Biochemist: The target is a VOC domain-containing protein, with this sequence: MKNRVTGIGGLFFKSDDPKAAKEWYKKHLGFNTDDYGSTFWWQNKEGNDCSTQWSPFTKDTSYFEPSKKDFMFNYRVENLVELLAELEKEGVTIVGEMQEFEYGKFGWILDNEGNKIELWEPIDAAFK

The starting binder is a nanobody, numbered sequentially along its chain, as is the target: QVQLQESGGGLVQAGGSLRLSCAGSGRISDFFLIAWFRQAPGKEREFVSSIEVSNDNKVYRDSVKGRFTIARDNAANAVYLQMNSLKPEDTAVYYCAAEYLFSPVQYWGQGTQVTVSS

Co-folded model of the target and the binder:
Amino acid sequence: MKNRVTGIGGLFFKSDDPKAAKEWYKKHLGFNTDDYGSTFWWQNKEGNDCSTQWSPFTKDTSYFEPSKKDFMFNYRVENLVELLAELEKEGVTIVGEMQEFEYGKFGWILDNEGNKIELWEPIDAAFK
Amino acid sequence: QVQLQESGGGLVQAGGSLRLSCAGSGRISDFFLIAWFRQAPGKEREFVSSIEVSNDNKVYRDSVKGRFTIARDNAANAVYLQMNSLKPEDTAVYYCAAEYLFSPVQYWGQGTQVTVSS
């Protein structure tokens, strides 16, 4: 039960105009933006490079369903398969099935307020 | 780059049925999800239903639950929306949209008109 989440992997939110939002953050806060938003690099305690994704989505996105909230947080985890199994035993609602892709493994849960959470076992090197 | 195309719209009497199809120039199975939206004249576009293409996790707008069914057919490279017990309130242009895993970028079709008469 220790060190399940190792960091923030993503800050996703609905925007009326994602292009305009990215331009505003670039101009006023100095974000480096691309089609997906912005990638923030940091180092963990072991000195490994880690990434956090900041992405405005259109308000029409279905990616946050079934949550009705205007945001979704992604948390980095070390072993997603084991974590999802433990969370299910604890009665946490699992949304869909785990997906594996070039960026790592992805899973989804609902918290106690119905916020959708994306859990990510990352392959950070895919962003370099 | 990826192009989506809806089909199957038309005119139908209330209580009738239609089946919409969403097909793409690329493989539908490469997306994380496919969703249907609709837009009536003078209204904002609204979510209807979605399906995660690898695991069949499905979501429906409350007003269509029990009447509409979303399904994928990988062999036909398509996602369908079966619409039963249609009501005049379902009249709209229906759009399919696709999203990749871990990406905010959406791909949209051109839309297909559904008209439900009393």

Structural biologist: All structures and outcomes here are computed predictions, with no experimental confirmation.

Biochemist: I'm thinking about Ser50→Tyr with Pro104→Tyr in the binder. Worth it?

Structural biologist: Probably not; binding is predicted to fall sharply. In the starting binder, Ser50 in CDR2 grazes target Ser62, and Pro104 in CDR3 rests against target Tyr36, Ser55 and Phe57. The mutant has no reliable placement on the target, and this pair alone cannot show which edit is responsible.

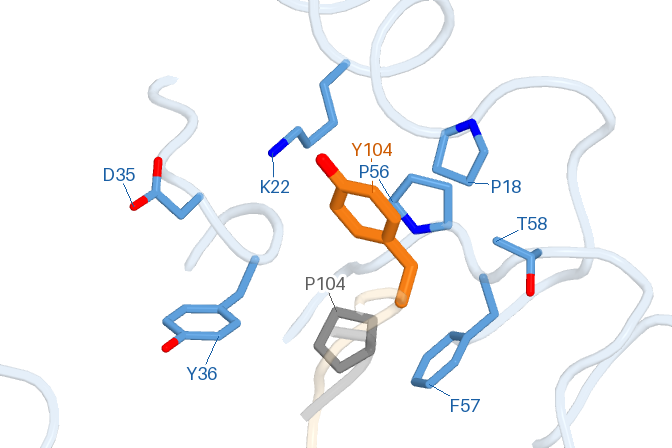
Binder Pro104→Tyr near target Tyr36, Pro56 and Phe57, with the old side chain gray, the new one orange and target residues blue. These views use one predicted model apiece and draw its polar contacts as dashes; the description keeps to bonds found in a majority of the models.

Biochemist: Could you say whether Leu101→Phe, in CDR3, is favourable?

Structural biologist: No, predicted binding is weaker than at the start. Leucine sits among target Tyr63, Phe101, Phe106 and Trp108. The new ring reaches target Gln99 but loses Phe106, which suggests a poorer fit in this aromatic cluster.

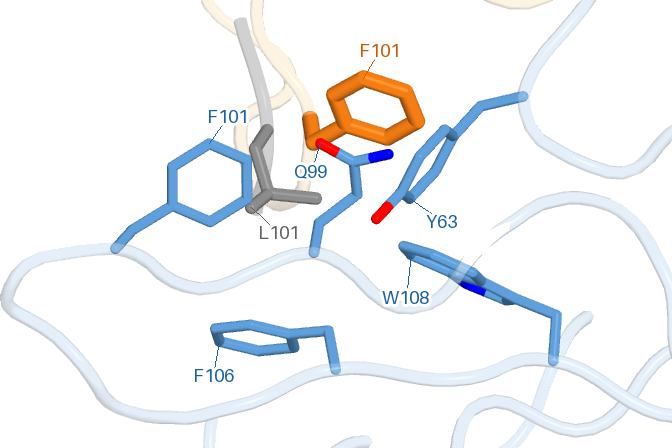
Binder Leu101→Phe with target Tyr63, Gln99, Phe101, Phe106 and Trp108.

Biochemist: Is Val105→Ile, also in CDR3, favourable or unfavourable?

Structural biologist: Favourable in the prediction, making this the best design so far. Valine only brushes target Asp35 and Tyr36, whereas isoleucine settles against Tyr36, probably because its extra carbon reaches the ring. Binder Phe47 also gains contact with target Glu65.

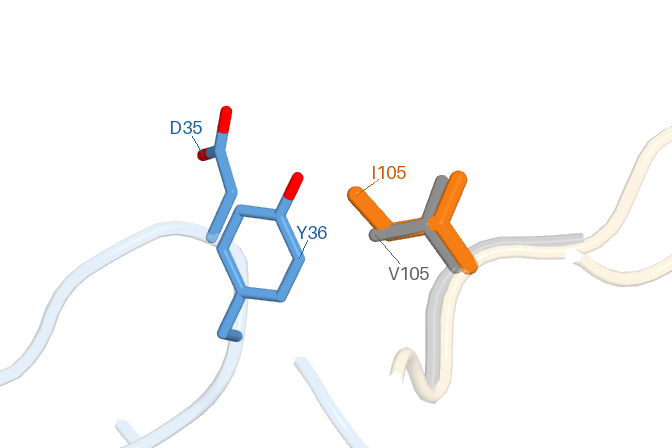
Binder Val105→Ile beside target Asp35 and Tyr36.

Biochemist: Is it true that adding Glu52→Phe, in CDR2, leaves binding unaffected?

Structural biologist: No, a large drop is predicted. Glutamate lightly touches target Gly96, Glu97 and Gln99, and the mutant yields no trustworthy complex. A bulky hydrophobic ring may be ill suited to that polar loop.

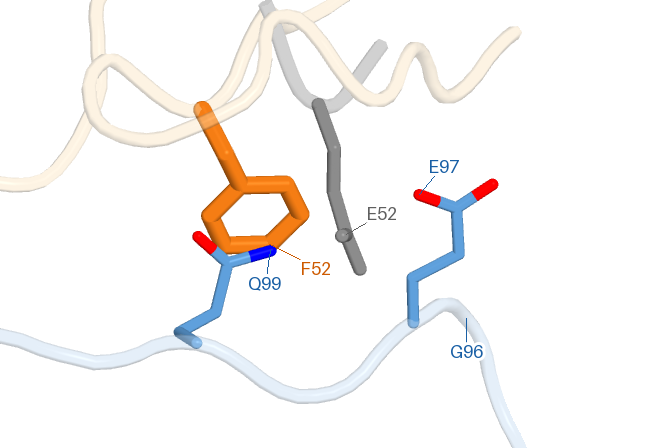
Binder Glu52→Phe near target Gly96, Glu97 and Gln99.

Biochemist: Is Ser54→Lys, in CDR2, worth making?

Structural biologist: Probably, yes. A gain is predicted, and Lys54 joins Ile105 in the best design so far. Serine's hydrogen bond to target Gln99 gives way to a glancing contact, so the contacts don't explain the gain.

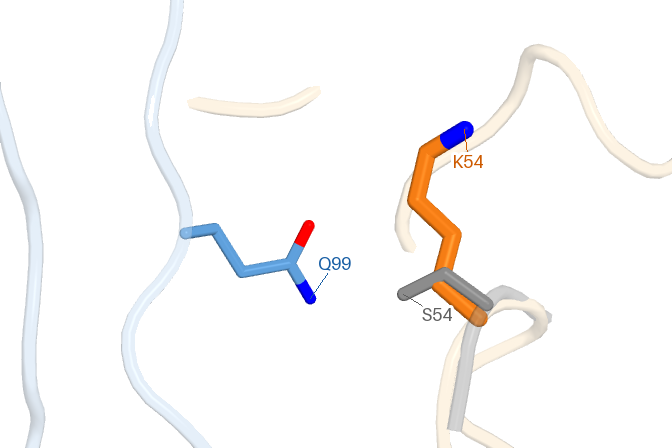
Binder Ser54→Lys beside target Gln99.

Biochemist: Would Asn55→Tyr, next door, be favourable?

Structural biologist: It is predicted to be neutral, so asparagine stays. Asparagine lies against target Glu97; tyrosine meets both Glu97 and Gln99, but the added contact brings no evident benefit.

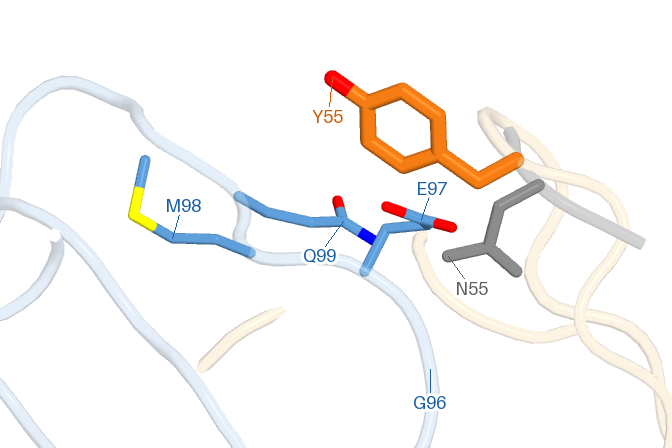
Binder Asn55→Tyr along target Gly96, Glu97, Met98 and Gln99.

Biochemist: Tell me whether Phe102→Leu, in CDR3, is favourable or unfavourable.

Structural biologist: Unfavourable by prediction, so it is not kept. Phenylalanine contacts target Phe12, Gln53, Phe101, Tyr103, Phe106, Trp120 and Phe127. Leucine preserves the backbone hydrogen bond to target Tyr63 but loses Gln53, Phe101 and Trp120. It may be too short for this largely aromatic pocket.

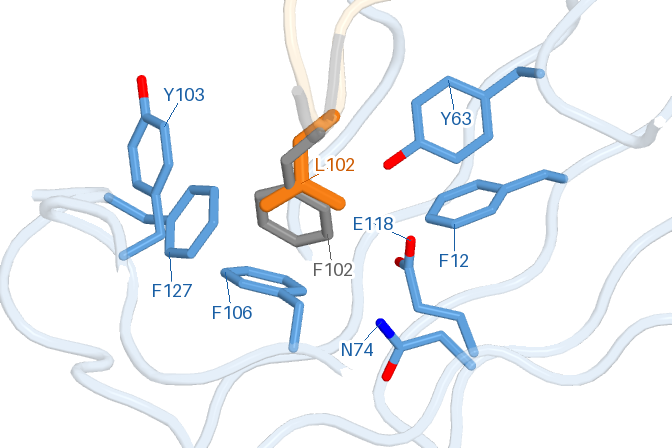
Binder Phe102→Leu among target Phe12, Tyr63, Tyr103, Phe106 and Phe127.

Biochemist: Would Asn55→Asp together with Phe102→Met leave binding unchanged?

Structural biologist: No, binding is expected to rise, and this mutant becomes the best design so far. Asp55 keeps asparagine's contact with target Glu97 and adds hydrogen bonds to that residue's backbone and to target Gln99. Met102 touches fewer aromatic residues than phenylalanine but retains target Phe12, Phe106, Phe127 and, unlike leucine, Gln53. Binder Lys54 also gains a hydrogen bond to the backbone of target Glu100. Neither edit appears alone, so the credit belongs to the pair.

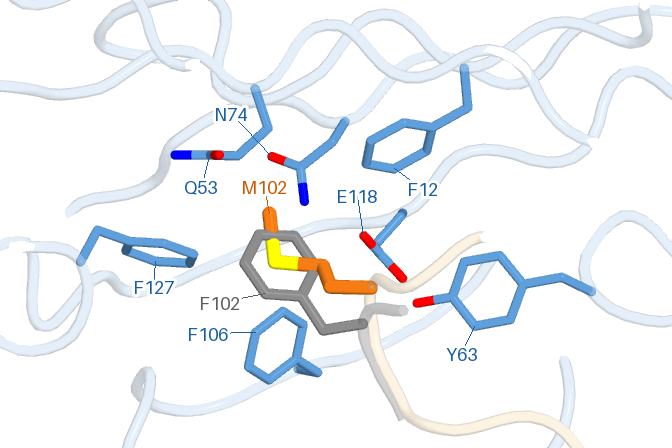
Binder Phe102→Met among target Phe12, Gln53, Tyr63, Phe106 and Phe127.

Biochemist: What about adding Pro104→Tyr by itself? Worth it?

Structural biologist: Probably not; predicted binding falls steeply. Proline nestles against target Tyr36 and Phe57, while the mutant has no dependable bound arrangement. Tyrosine may be too large, or the loop may need proline's rigidity.

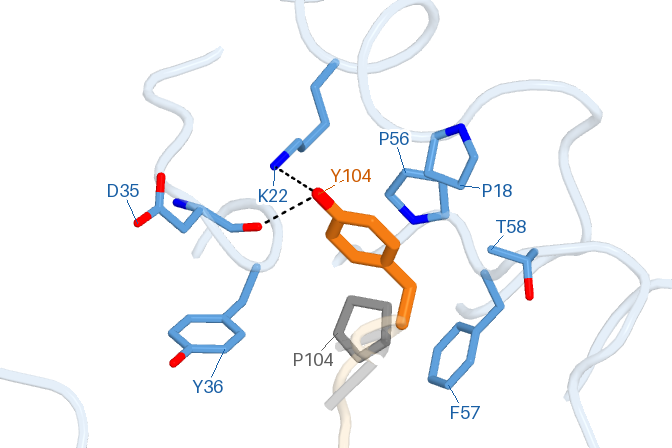
Binder Pro104→Tyr near target Asp35, Tyr36, Pro56 and Phe57.

Biochemist: Could you say whether Ala35→Val, in CDR1, is favourable?

Structural biologist: No, it is predicted to be strongly unfavourable. Either residue only skims target Ser62. Elsewhere, some contacts form, but binder Phe32, Leu33 and Phe47 lose target Phe101, Ser62 and Glu65, respectively. The branched side chain may disturb its neighbours within the binder.

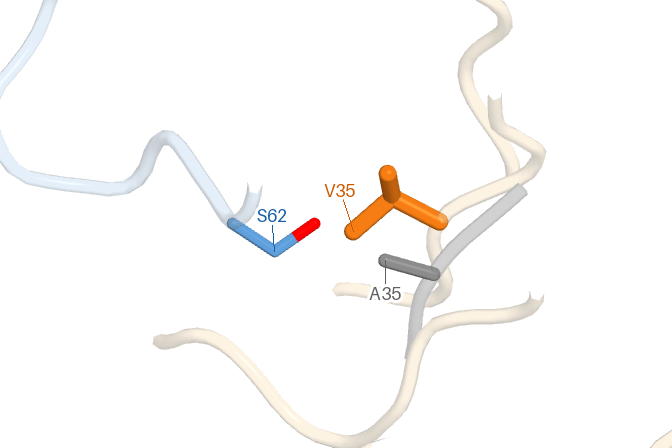
Binder Ala35→Val beside target Ser62.

Biochemist: Is Glu99→Thr, in CDR3, favourable or unfavourable?

Structural biologist: Very unfavourable, according to the prediction. Glutamate hydrogen-bonds to target Thr61 and the backbone of Ser62. The mutant cannot be placed with confidence; threonine is plausibly too short to make those bonds.

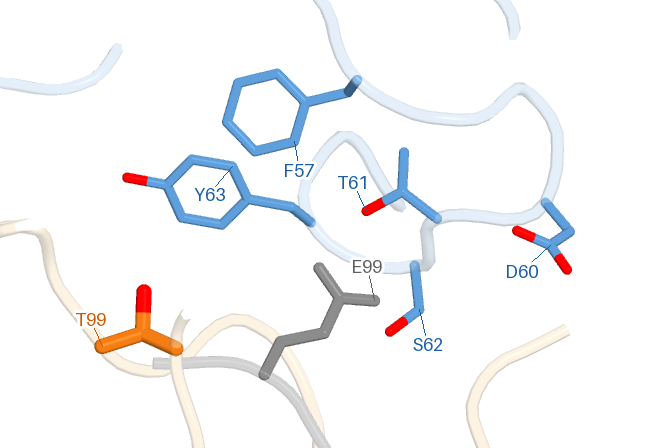
Binder Glu99→Thr near target Asp60, Thr61, Ser62 and Tyr63.

Biochemist: Is it true that Pro104→Ile makes no difference?

Structural biologist: No, computed binding drops a long way. Isoleucine keeps target Phe57 but trades Tyr36 for Pro56. Since tyrosine also fares badly here, proline's compact, constrained shape seems to matter more than hydrophobic bulk.

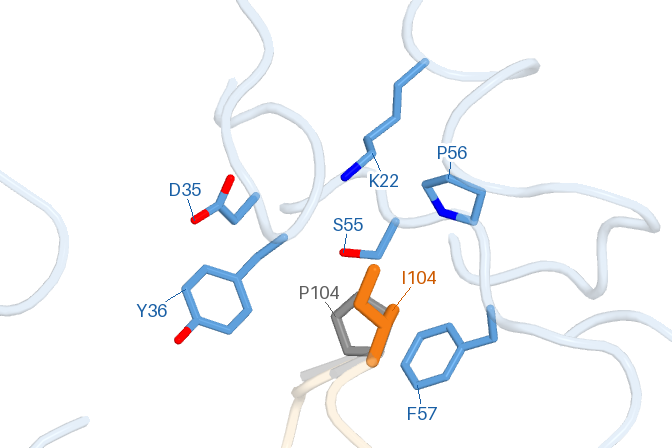
Binder Pro104→Ile with target Tyr36, Ser55, Pro56 and Phe57.

Biochemist: Is Leu101→Ile worthwhile?

Structural biologist: Not for binding; little change is expected, and leucine stays. Isoleucine exchanges target Tyr63 for Tyr103 while holding Phe101, Phe106 and Trp108, so the cluster appears to accept either aliphatic shape.

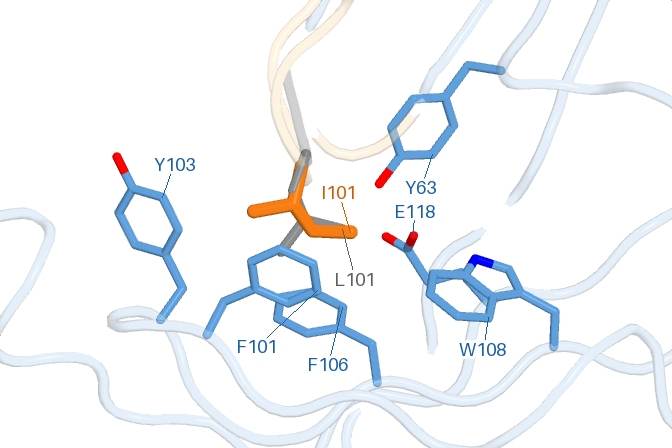
Binder Leu101→Ile among target Tyr63, Phe101, Tyr103, Phe106 and Trp108.

Biochemist: Would Leu101→Phe be favourable in the best design so far?

Structural biologist: No, it is again predicted to weaken binding. The ring gains target Gln99 but loses Tyr63 and Phe106. Both phenylalanine mutants lack the contact with target Phe106 that leucine and isoleucine make, which may account for the difference.

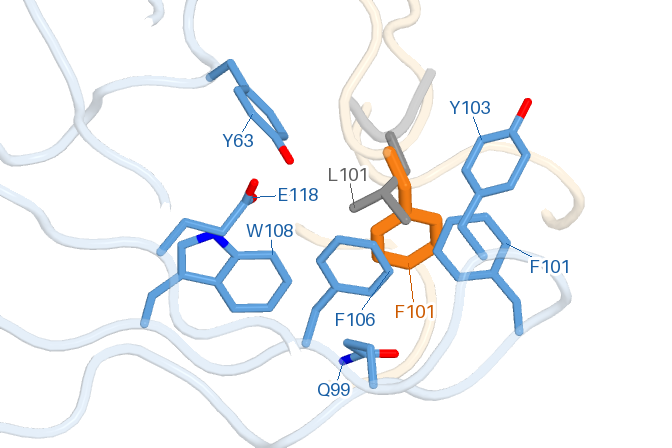
Binder Leu101→Phe with target Tyr63, Gln99, Phe101, Phe106 and Trp108.

Biochemist: Tell me whether Tyr100→Gly with Leu101→Val, both in CDR3, is favourable or unfavourable.

Structural biologist: Neither; the prediction looks neutral, and the pair is not carried forward. Binder position 100 hardly meets target Tyr63 as either tyrosine or glycine. Valine, like isoleucine, swaps target Tyr63 for Tyr103 and keeps Phe101, Phe106 and Trp108.

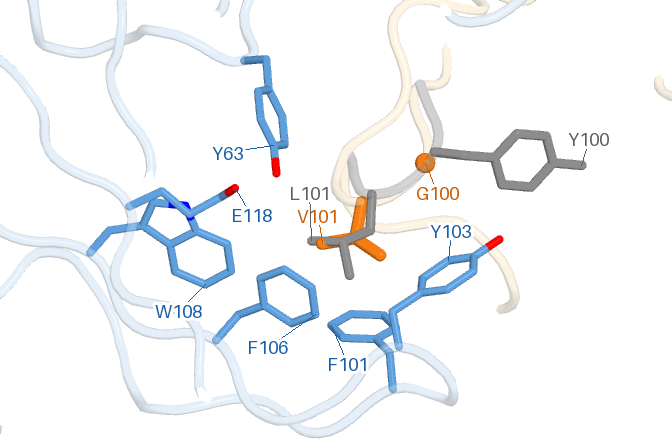
Binder Tyr100→Gly and Leu101→Val near target Tyr63, Phe101, Tyr103, Phe106 and Trp108.

Biochemist: Would Ser103→Gly, in the same loop, leave binding unaffected?

Structural biologist: No, a large loss is predicted. Serine rests on target Tyr36, whereas glycine scarcely reaches Tyr36, Ser55 or Phe57. Besides removing that contact, glycine may make the loop too flexible.

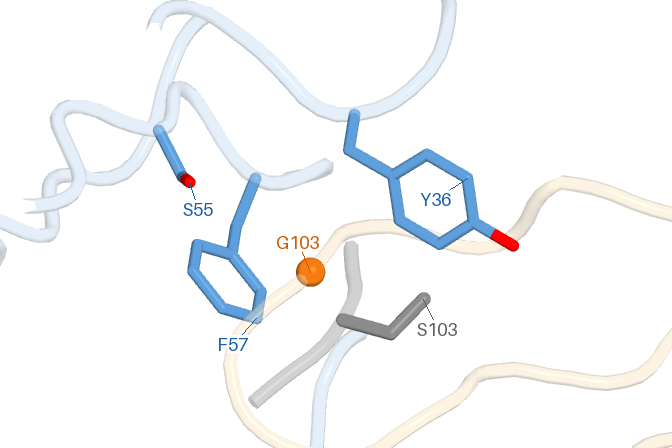
Binder Ser103→Gly beside target Tyr36, Ser55 and Phe57.

Biochemist: Which design is best overall?

Structural biologist: The one carrying Ser54→Lys, Asn55→Asp, Phe102→Met and Val105→Ile. It is predicted to bind far better than the start, with a confidently modelled interface. Its sequence is: QVQLQESGGGLVQAGGSLRLSCAGSGRISDFFLIAWFRQAPGKEREFVSSIEVKDDNKVYRDSVKGRFTIARDNAANAVYLQMNSLKPEDTAVYYCAAEYLMSPIQYWGQGTQVTVSS

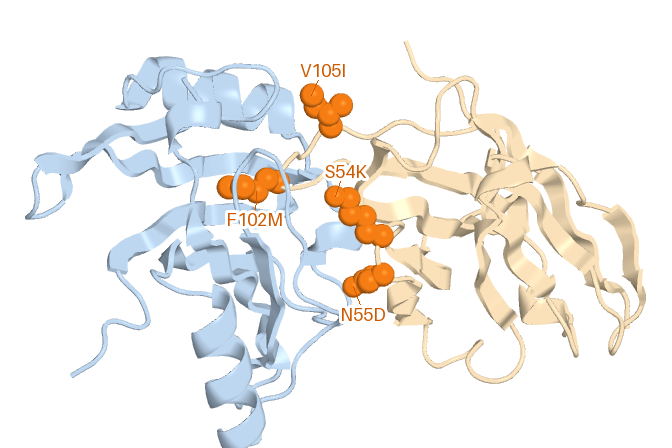
The whole final complex, with the target pale blue, the binder pale orange and side chains that differ from the start as orange spheres.

Biochemist: What does this target want from a binder?

Structural biologist: The predictions favour a CDR3 that fits the target's aromatic surfaces: an aliphatic residue at 101, and phenylalanine or, alongside Asp55, methionine at 102. Binder Ser103, Pro104 and Ile105 all lie against target Tyr36.

Polar contacts flank these. Binder Glu99 hydrogen-bonds to target Thr61 and Ser62, while binder Glu52, Lys54 and Asp55 bond to the target loop from Glu97 to Glu100. Binder Gln106 and framework Arg45 also engage target Asp60, though no edit tests them.

In the binder, the predictions argue against phenylalanine at 52 or 101, valine at 35, threonine at 99, leucine at 102, glycine at 103, and bulkier replacements for Pro104.